The target is a YjcQ family protein from Bacillota.

Target sequence: MAKDDYFVIAYKILAYLYANLKACEDLDVETIMHNSPYIDIGESYWCYIIEHLLKDGYIEGISIKNGLDGFVYISNLDKIRITPLGIEFLKSESTMQKAKDFLKDIKAMIPMI

Starting nanobody, numbered sequentially along the chain: DVQLVESGGGLVQAGGSLRLSCAASGFTMKFYPMYWGRQAPGKGREWVSGINSEGTHTAYASSVKGRFTISRDNAKNTLYLQMNNLKPEDTALYYCVKNKEYAVGLEVPLDDDAYWGQGTQVTVSS

This is the structural model for those sequences.
């Protein structure tokens, strides 16, 4: 896998949201933003990933709209949450286990879940 | 605490140019879209331009398109507006704007849930 692999980024986002949900702490949205130290990818690819996590039912609380310029607009990011379906995907999907193992192999800083 | 400090306004003849700057503090600008707005004397606030977080997508009001260029320097936490071929109707107080909502994109209501700077006056004489 690569650091920018879809399932690696998805794992990092979902794991952070799940750990934050369990800790009952205020979400630090900047941690999961594009071009952050934790999510080191460009804005366009990040928007693609967020859109599909929402469409697949793994996250909730945000709004997505297509603008007149064809640009994807995302709002309410501070209300983002992992869903029960997202938790199941994070814990049971083979691609998520591969992403976790890759992140451990490169010694990435990831939340304990 | 979010602060937006505009500069670079002044008095200029029609057809002239000005470059506005906005120094942002209290947040990391690279994560957020940024906007320019303006208010002409006796008129409401008007959206002028927007730029996405990375500076790869820009949008302009039809009245300024082709004459104004929005840009950003995320390393300096600074937003810019290059204004060319200025017209008397461009006379206004110009504002740097940040959405209070965490958002991605170029479209946001300027008069709801936004941080506004103090503004910099641009006056274009005939």
């Amino acid at each position: 896998m690569a650091k920018d692999d879809y399932f690696v980024i998805a794992y990092k986002i979902l794991a952070y949201l799940y750990a934050n949900l369990k800790a009952c702490e205020d979400l630090d949205v900047e941690t999961i933003m594009h071009n952050s130290p934790y999510i080191d990818i460009g804005e366009s690819y990040w928007c693609y990933i967020i859109e599909h996590l929402l469409k697949d039912g793994y996250i909730e609380g945000i709004s997505i709209k297509n603008g007149l310029d064809g640009f994807v607009y995302i709002s309410n990011l501070d209300k983002i949450r992992i869903t029960p379906l997202g938790i199941e995907f994070l814990k049971s999907e083979s691609t998520m286990q591969k992403a976790k193992d890759f992140l451990k192999d490169i010694k990435a800083m990831i939340p304990m879940i | 605490d979010v602060q937006l400090v505009e500069s670079g306004g002044g008095l200029v003849q029609a057809g002239g140019s000005l470059r506005l700057s906005c120094a942002a503090s209290g947040f990391t600008m690279k994560f957020y879209p940024m906007y320019w707005g303006r208010q002409a004397p006796g008129k409401g606030r008007e959206w002028v331009s927007g730029i996405n977080s990375e500076g790869t997508h820009t949008a302009y009001a039809s009245s300024v398109k082709g004459r104004f260029t929005i840009s950003r320097d995320n390393a300096k936490n600074t937003l810019y507006l290059q204004m060319n071929n200025l017209k008397p109707e461009d006379t206004a107080l110009y504002y740097c704007v940040k959405n209070k909502e965490y958002a991605v994109g170029l479209e946001v209501p300027l008069d709801d849930d936004a941080y506004w700077g103090q503004g910099t006056q641009v006056t274009v004489s005939s």

All structures and binding effects here are computed predictions, not experimental measurements.

The first candidate is L106→Y in the binder's CDR3, where leucine only grazes target Y73. It yields a binder predicted to grip more firmly than the starting design, so it carries forward. The tyrosine hydrogen-bonds to target D69 and Y73 and rests against F71 and Y73. A ring with a polar tip probably suits this aromatic and acidic patch.

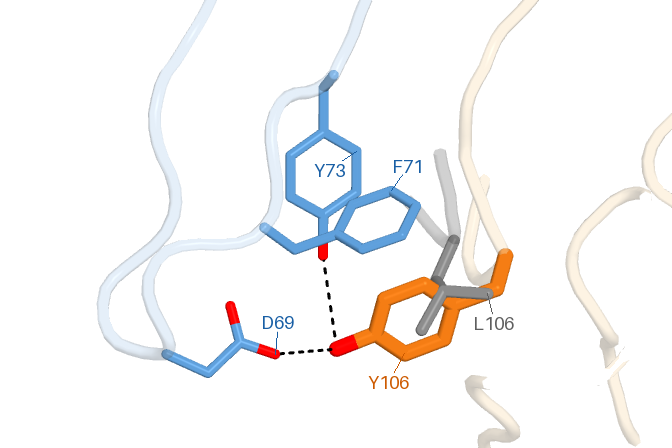
L106→Y, with the old side chain gray, the new one orange, and target D69, F71 and Y73 blue. In every panel, a dashed line is a polar contact in that particular model; the text counts only contacts that most of the models share.

Next, N52→R and Y106→S replace that tyrosine and a CDR2 asparagine that hydrogen-bonds to target E43 and touches F71. Predicted affinity declines, and both are dropped. Arginine forms salt bridges with target E43 and D69, while serine keeps only the D69 bond. Lost aromatic packing may outweigh the new charge pairs, though neither mutation is tested alone.

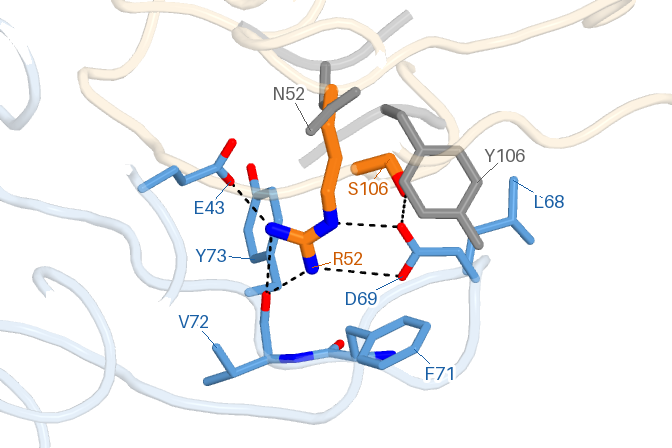
N52→R and Y106→S near target E43, D69, F71 and Y73.

H57→R changes a CDR2 histidine lying against target F71. This variant loses predicted affinity and is set aside. Arginine still touches F71 but finds no salt bridge, so it may bring an unpaired charge into the interface.

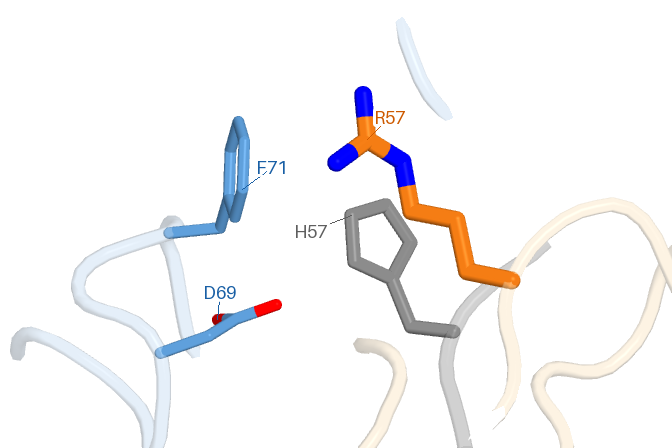
H57→R beside target D69 and F71.

S53→N and E54→K come together in CDR2. The serine skims target H34 and E43, while the glutamate hydrogen-bonds to N35 and the E43 backbone. The resulting binder is predicted to grip far less firmly than the best design so far. Lysine near an acid looks attractive on paper, but the complex cannot be placed reliably, so contacts offer no explanation.

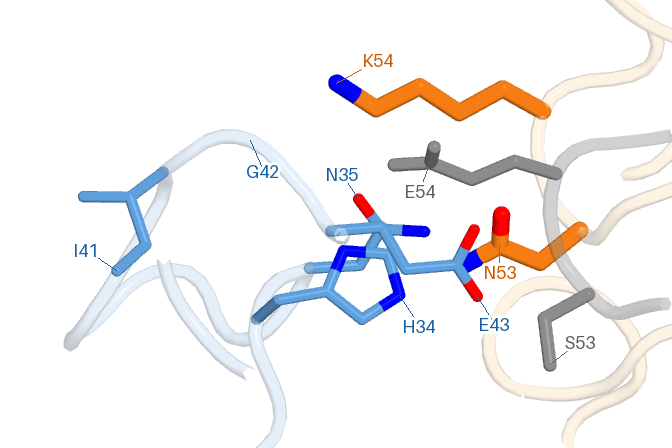
S53→N and E54→K with target H34, N35, G42 and E43.

E54→D shortens that same glutamate, which also leans on target G42 and E43. Computed affinity declines. Aspartate loses the packing and the N35 bond while staying near E43's negative charge, suggesting that glutamate's reach compensates for the repulsion.

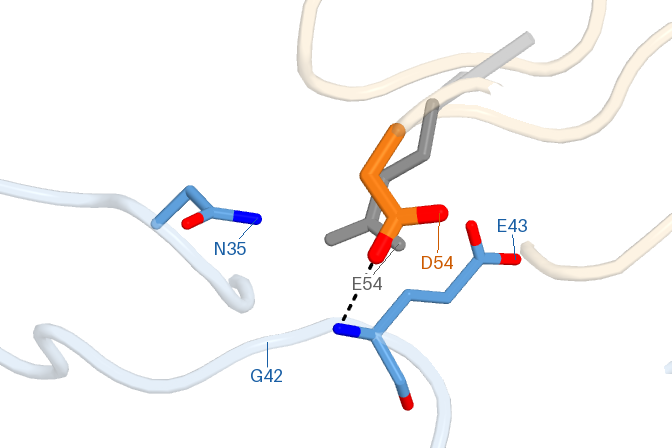
E54→D beside target N35, G42 and E43.

In CDR3, Y102→F and G105→A alter a tyrosine touching target V29, E30 and L77 and a glycine brushing F71 and Y73. The variant loses modelled affinity. Phenylalanine trades target E30 for D78, and alanine meets Y73. Either the missing hydroxyl or reduced backbone freedom could be responsible.

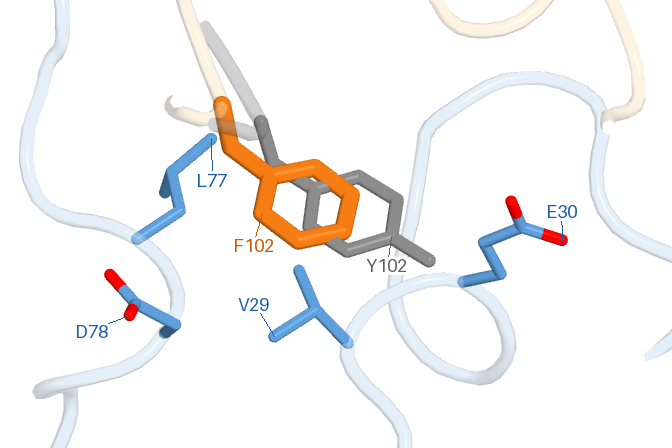
Y102→F among target V29, E30, L77 and D78.

Y102→P replaces the same tyrosine, paired with E107→R, where glutamate hardly reaches target Y73. This binder is predicted to grip more firmly and becomes the best design so far. Proline contacts target V29 and D78 and makes a backbone hydrogen bond with L77, while arginine lies against Y73 despite the nearby positive K65. Proline may stiffen the loop in a useful shape, but the credit belongs to the pair.

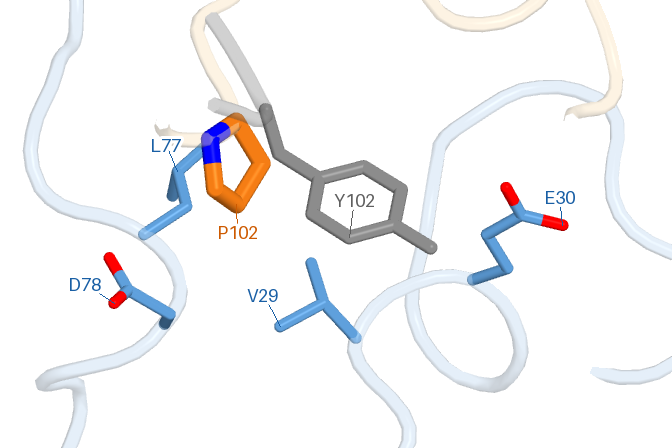
Y102→P among target V29, E30, L77 and D78.

D112→F removes a CDR3 aspartate that now hydrogen-bonds to target Y73. Predicted affinity falls. Phenylalanine finds no lasting contact, so a polar bond is apparently given up for nothing.

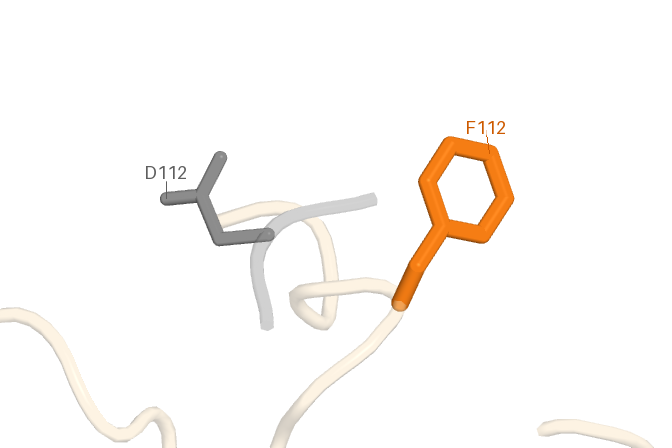
D112→F, with the old binder overlaid on the new pose and no target residue close enough to draw.

H57→R returns alongside the reversion Y106→L, and both outgoing residues rest on target F71. The variant gains predicted affinity, so both mutations join P102 and R107 in the best design so far. This time binder R57 forms salt bridges with target E43 and D69. Binder L106 nestles against target L68 and bonds to it backbone to backbone. Arginine's value seems to depend on its surroundings, with the altered CDR3 perhaps letting it reach the acids.

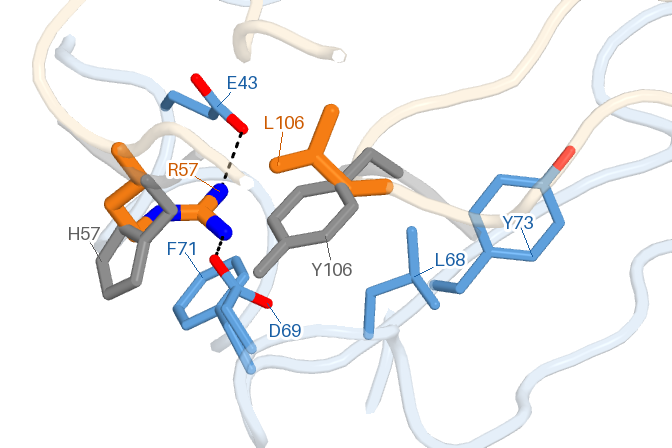
H57→R and Y106→L with target E43, L68, D69 and F71.

F31→L and V104→Y change a CDR1 ring touching target E30, M33 and S36, and a CDR3 valine tucked among H34, E43, W46 and C47. The modelled grip is weaker. Tyrosine reaches more of the target, but leucine retains only E30, and binder Y32 loses its hold on that acid. Disruption in CDR1 may outweigh the added packing.

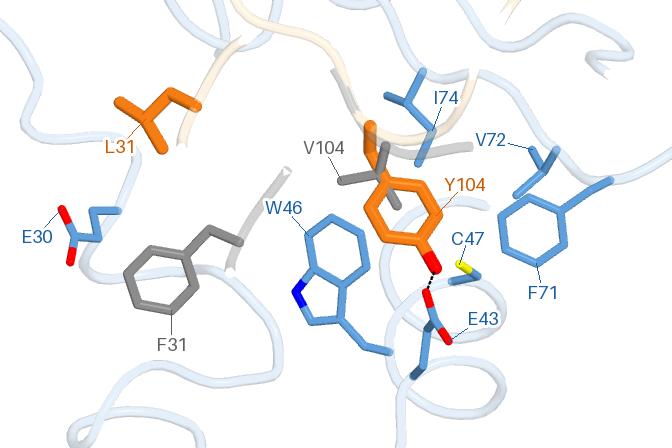
F31→L and V104→Y with target E30, E43, W46, C47 and I74.

Y32→H and R57→K replace the binder's hydrogen-bond partner for target E30 and its bridge to E43 and D69. Predicted affinity drops sharply. Histidine scarcely meets E30, and lysine bonds to target S44 in place of either acid. Positive charge alone apparently cannot replace arginine's broad, forked tip, although the lost E30 bond may matter too.

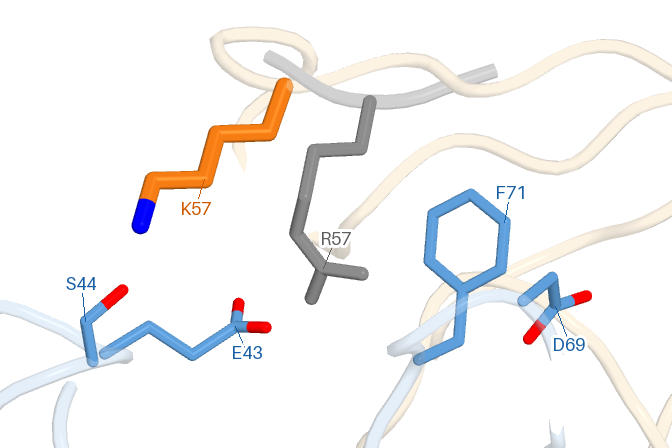
R57→K with target E43, S44, D69 and F71.

F27→W enlarges a CDR1 residue that only brushes target E30. The variant roughly keeps its predicted affinity and is not adopted. Tryptophan makes no stable contact, consistent with a peripheral position.

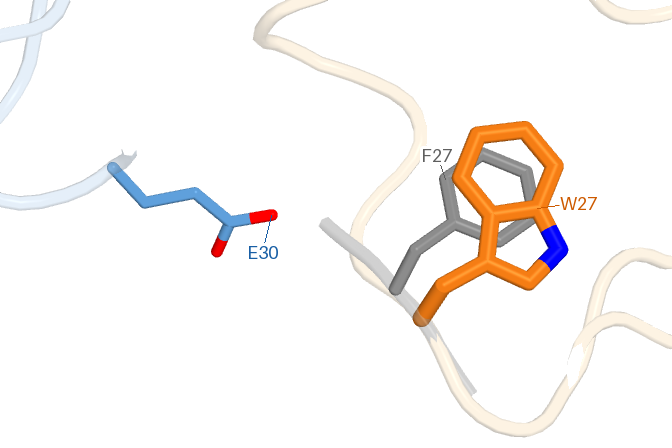
F27→W near target E30.

F31→M comes with E101→D. The phenylalanine sits against target E30, M33 and S36, while the CDR3 glutamate has no persistent partner. The pair yields a binder expected to grip far less firmly. Methionine loses S36, binder K30 and Y32 lose their hydrogen bonds, and aspartate lands near target D78. A loosened CDR1 and charge repulsion could both contribute.

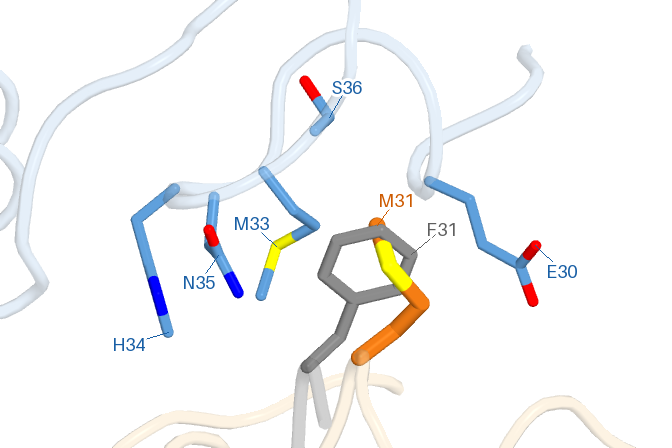
F31→M with target E30, M33, H34 and S36.

A103→Y and L106→M change a CDR3 alanine against target Y73 and S75 and the leucine holding L68. Computed affinity declines steeply. Tyrosine has the same partners as alanine, methionine shifts to target F71, and binder R57 loses its salt bridges. The pair may displace CDR3 enough to disturb CDR2.

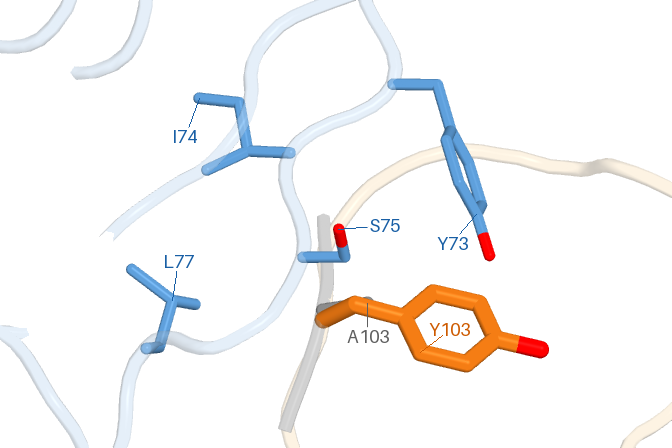
A103→Y beside target Y73, I74, S75 and L77.

F27→L and V104→A shrink the ring skimming target E30 and the valine contacting H34, E43, W46 and C47. The variant keeps about the same predicted affinity, and the best design so far stands. Leucine has no steady partner, while alanine retains target W46 and a backbone bond to I74. That bond may matter more than side-chain bulk.

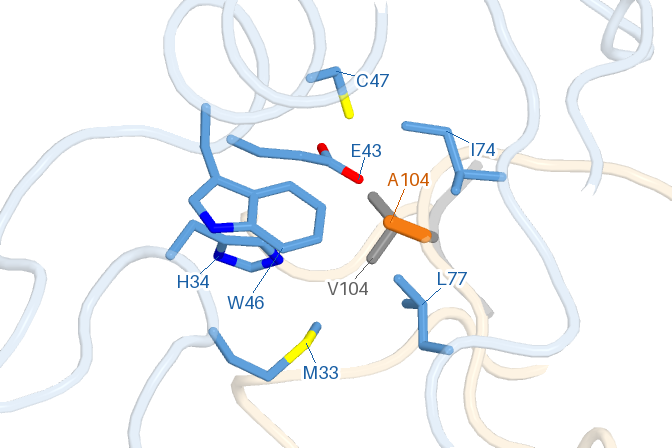
V104→A with target H34, E43, W46, C47 and I74.

A103→Y appears again, now with R107→I. Both old residues touch target Y73, and the alanine also meets S75. The predicted grip is much weaker. Those contacts survive, but binder P102 loses target V29. Both candidates with Y103 fare badly, which hints at crowding, though neither isolates it.

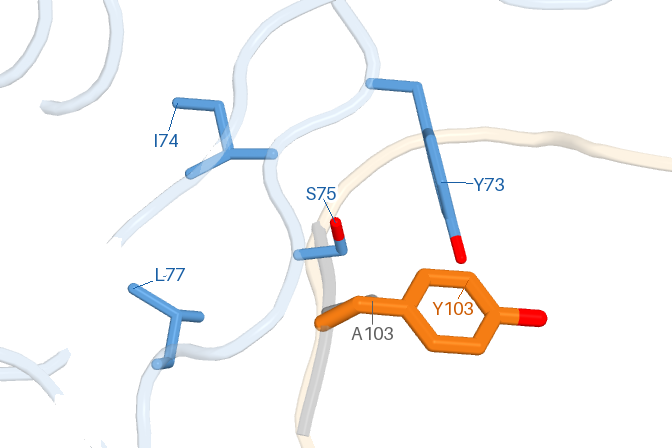
A103→Y with target Y73, I74, S75 and L77.

K30→L and G105→V replace a CDR1 lysine bonded to the backbone of target N35 and a glycine lightly touching E43, V72 and Y73. Modelled affinity declines greatly. Leucine touches N35 without the bond, and valine meets Y73. Binder R57 loses its bridge to target E43, and binder P102 its backbone bond to L77. As with alanine earlier, a side chain at 105 may distort the loop, but both came with another mutation.

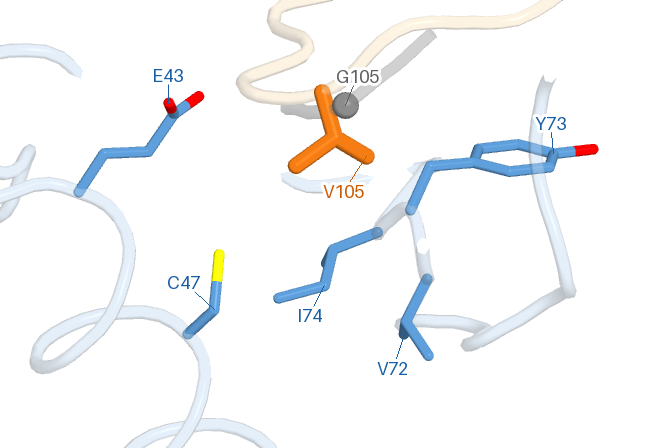
G105→V with target E43, C47, V72, Y73 and I74.

The best design overall carries H57→R, Y102→P and E107→R, with position 106 back to leucine, and is predicted to bind far better than the start.

Its sequence: DVQLVESGGGLVQAGGSLRLSCAASGFTMKFYPMYWGRQAPGKGREWVSGINSEGTRTAYASSVKGRFTISRDNAKNTLYLQMNNLKPEDTALYYCVKNKEPAVGLRVPLDDDAYWGQGTQVTVSS

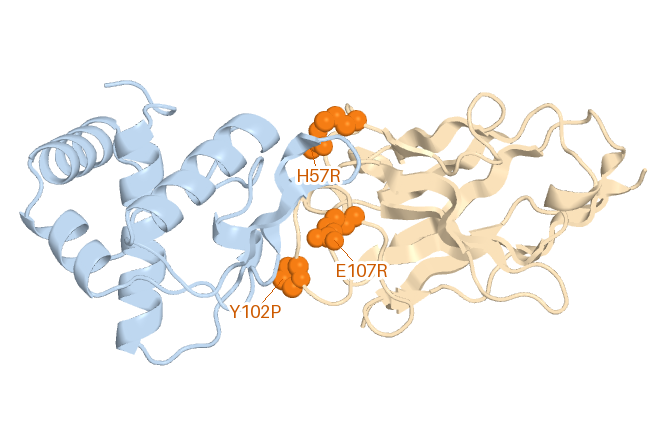
The final complex, with the target pale blue, the binder pale orange and side chains that differ from the start as orange spheres.

The predictions favor a binder that engages this target with all three loops. In CDR1, that means K30 bonding to the target's N35 backbone, with aromatic F31 and Y32 around target E30. In CDR2, they favor a full-length glutamate at 54 to reach target N35, and arginine at 57 provided it can bridge E43 and D69.

In CDR3, the favored design uses compact or aliphatic residues that pair with the target's backbone: P102 with target N76 and L77, valine at 104 (alanine seems tolerated) with I74, and L106 with L68. Binder R107 lies along target Y73. Mostly on the evidence of paired mutations, the predictions argue against bulk at binder positions 103 and 105, losing the ring at 31, and replacing polar partners such as Y32, E54, R57 or D112.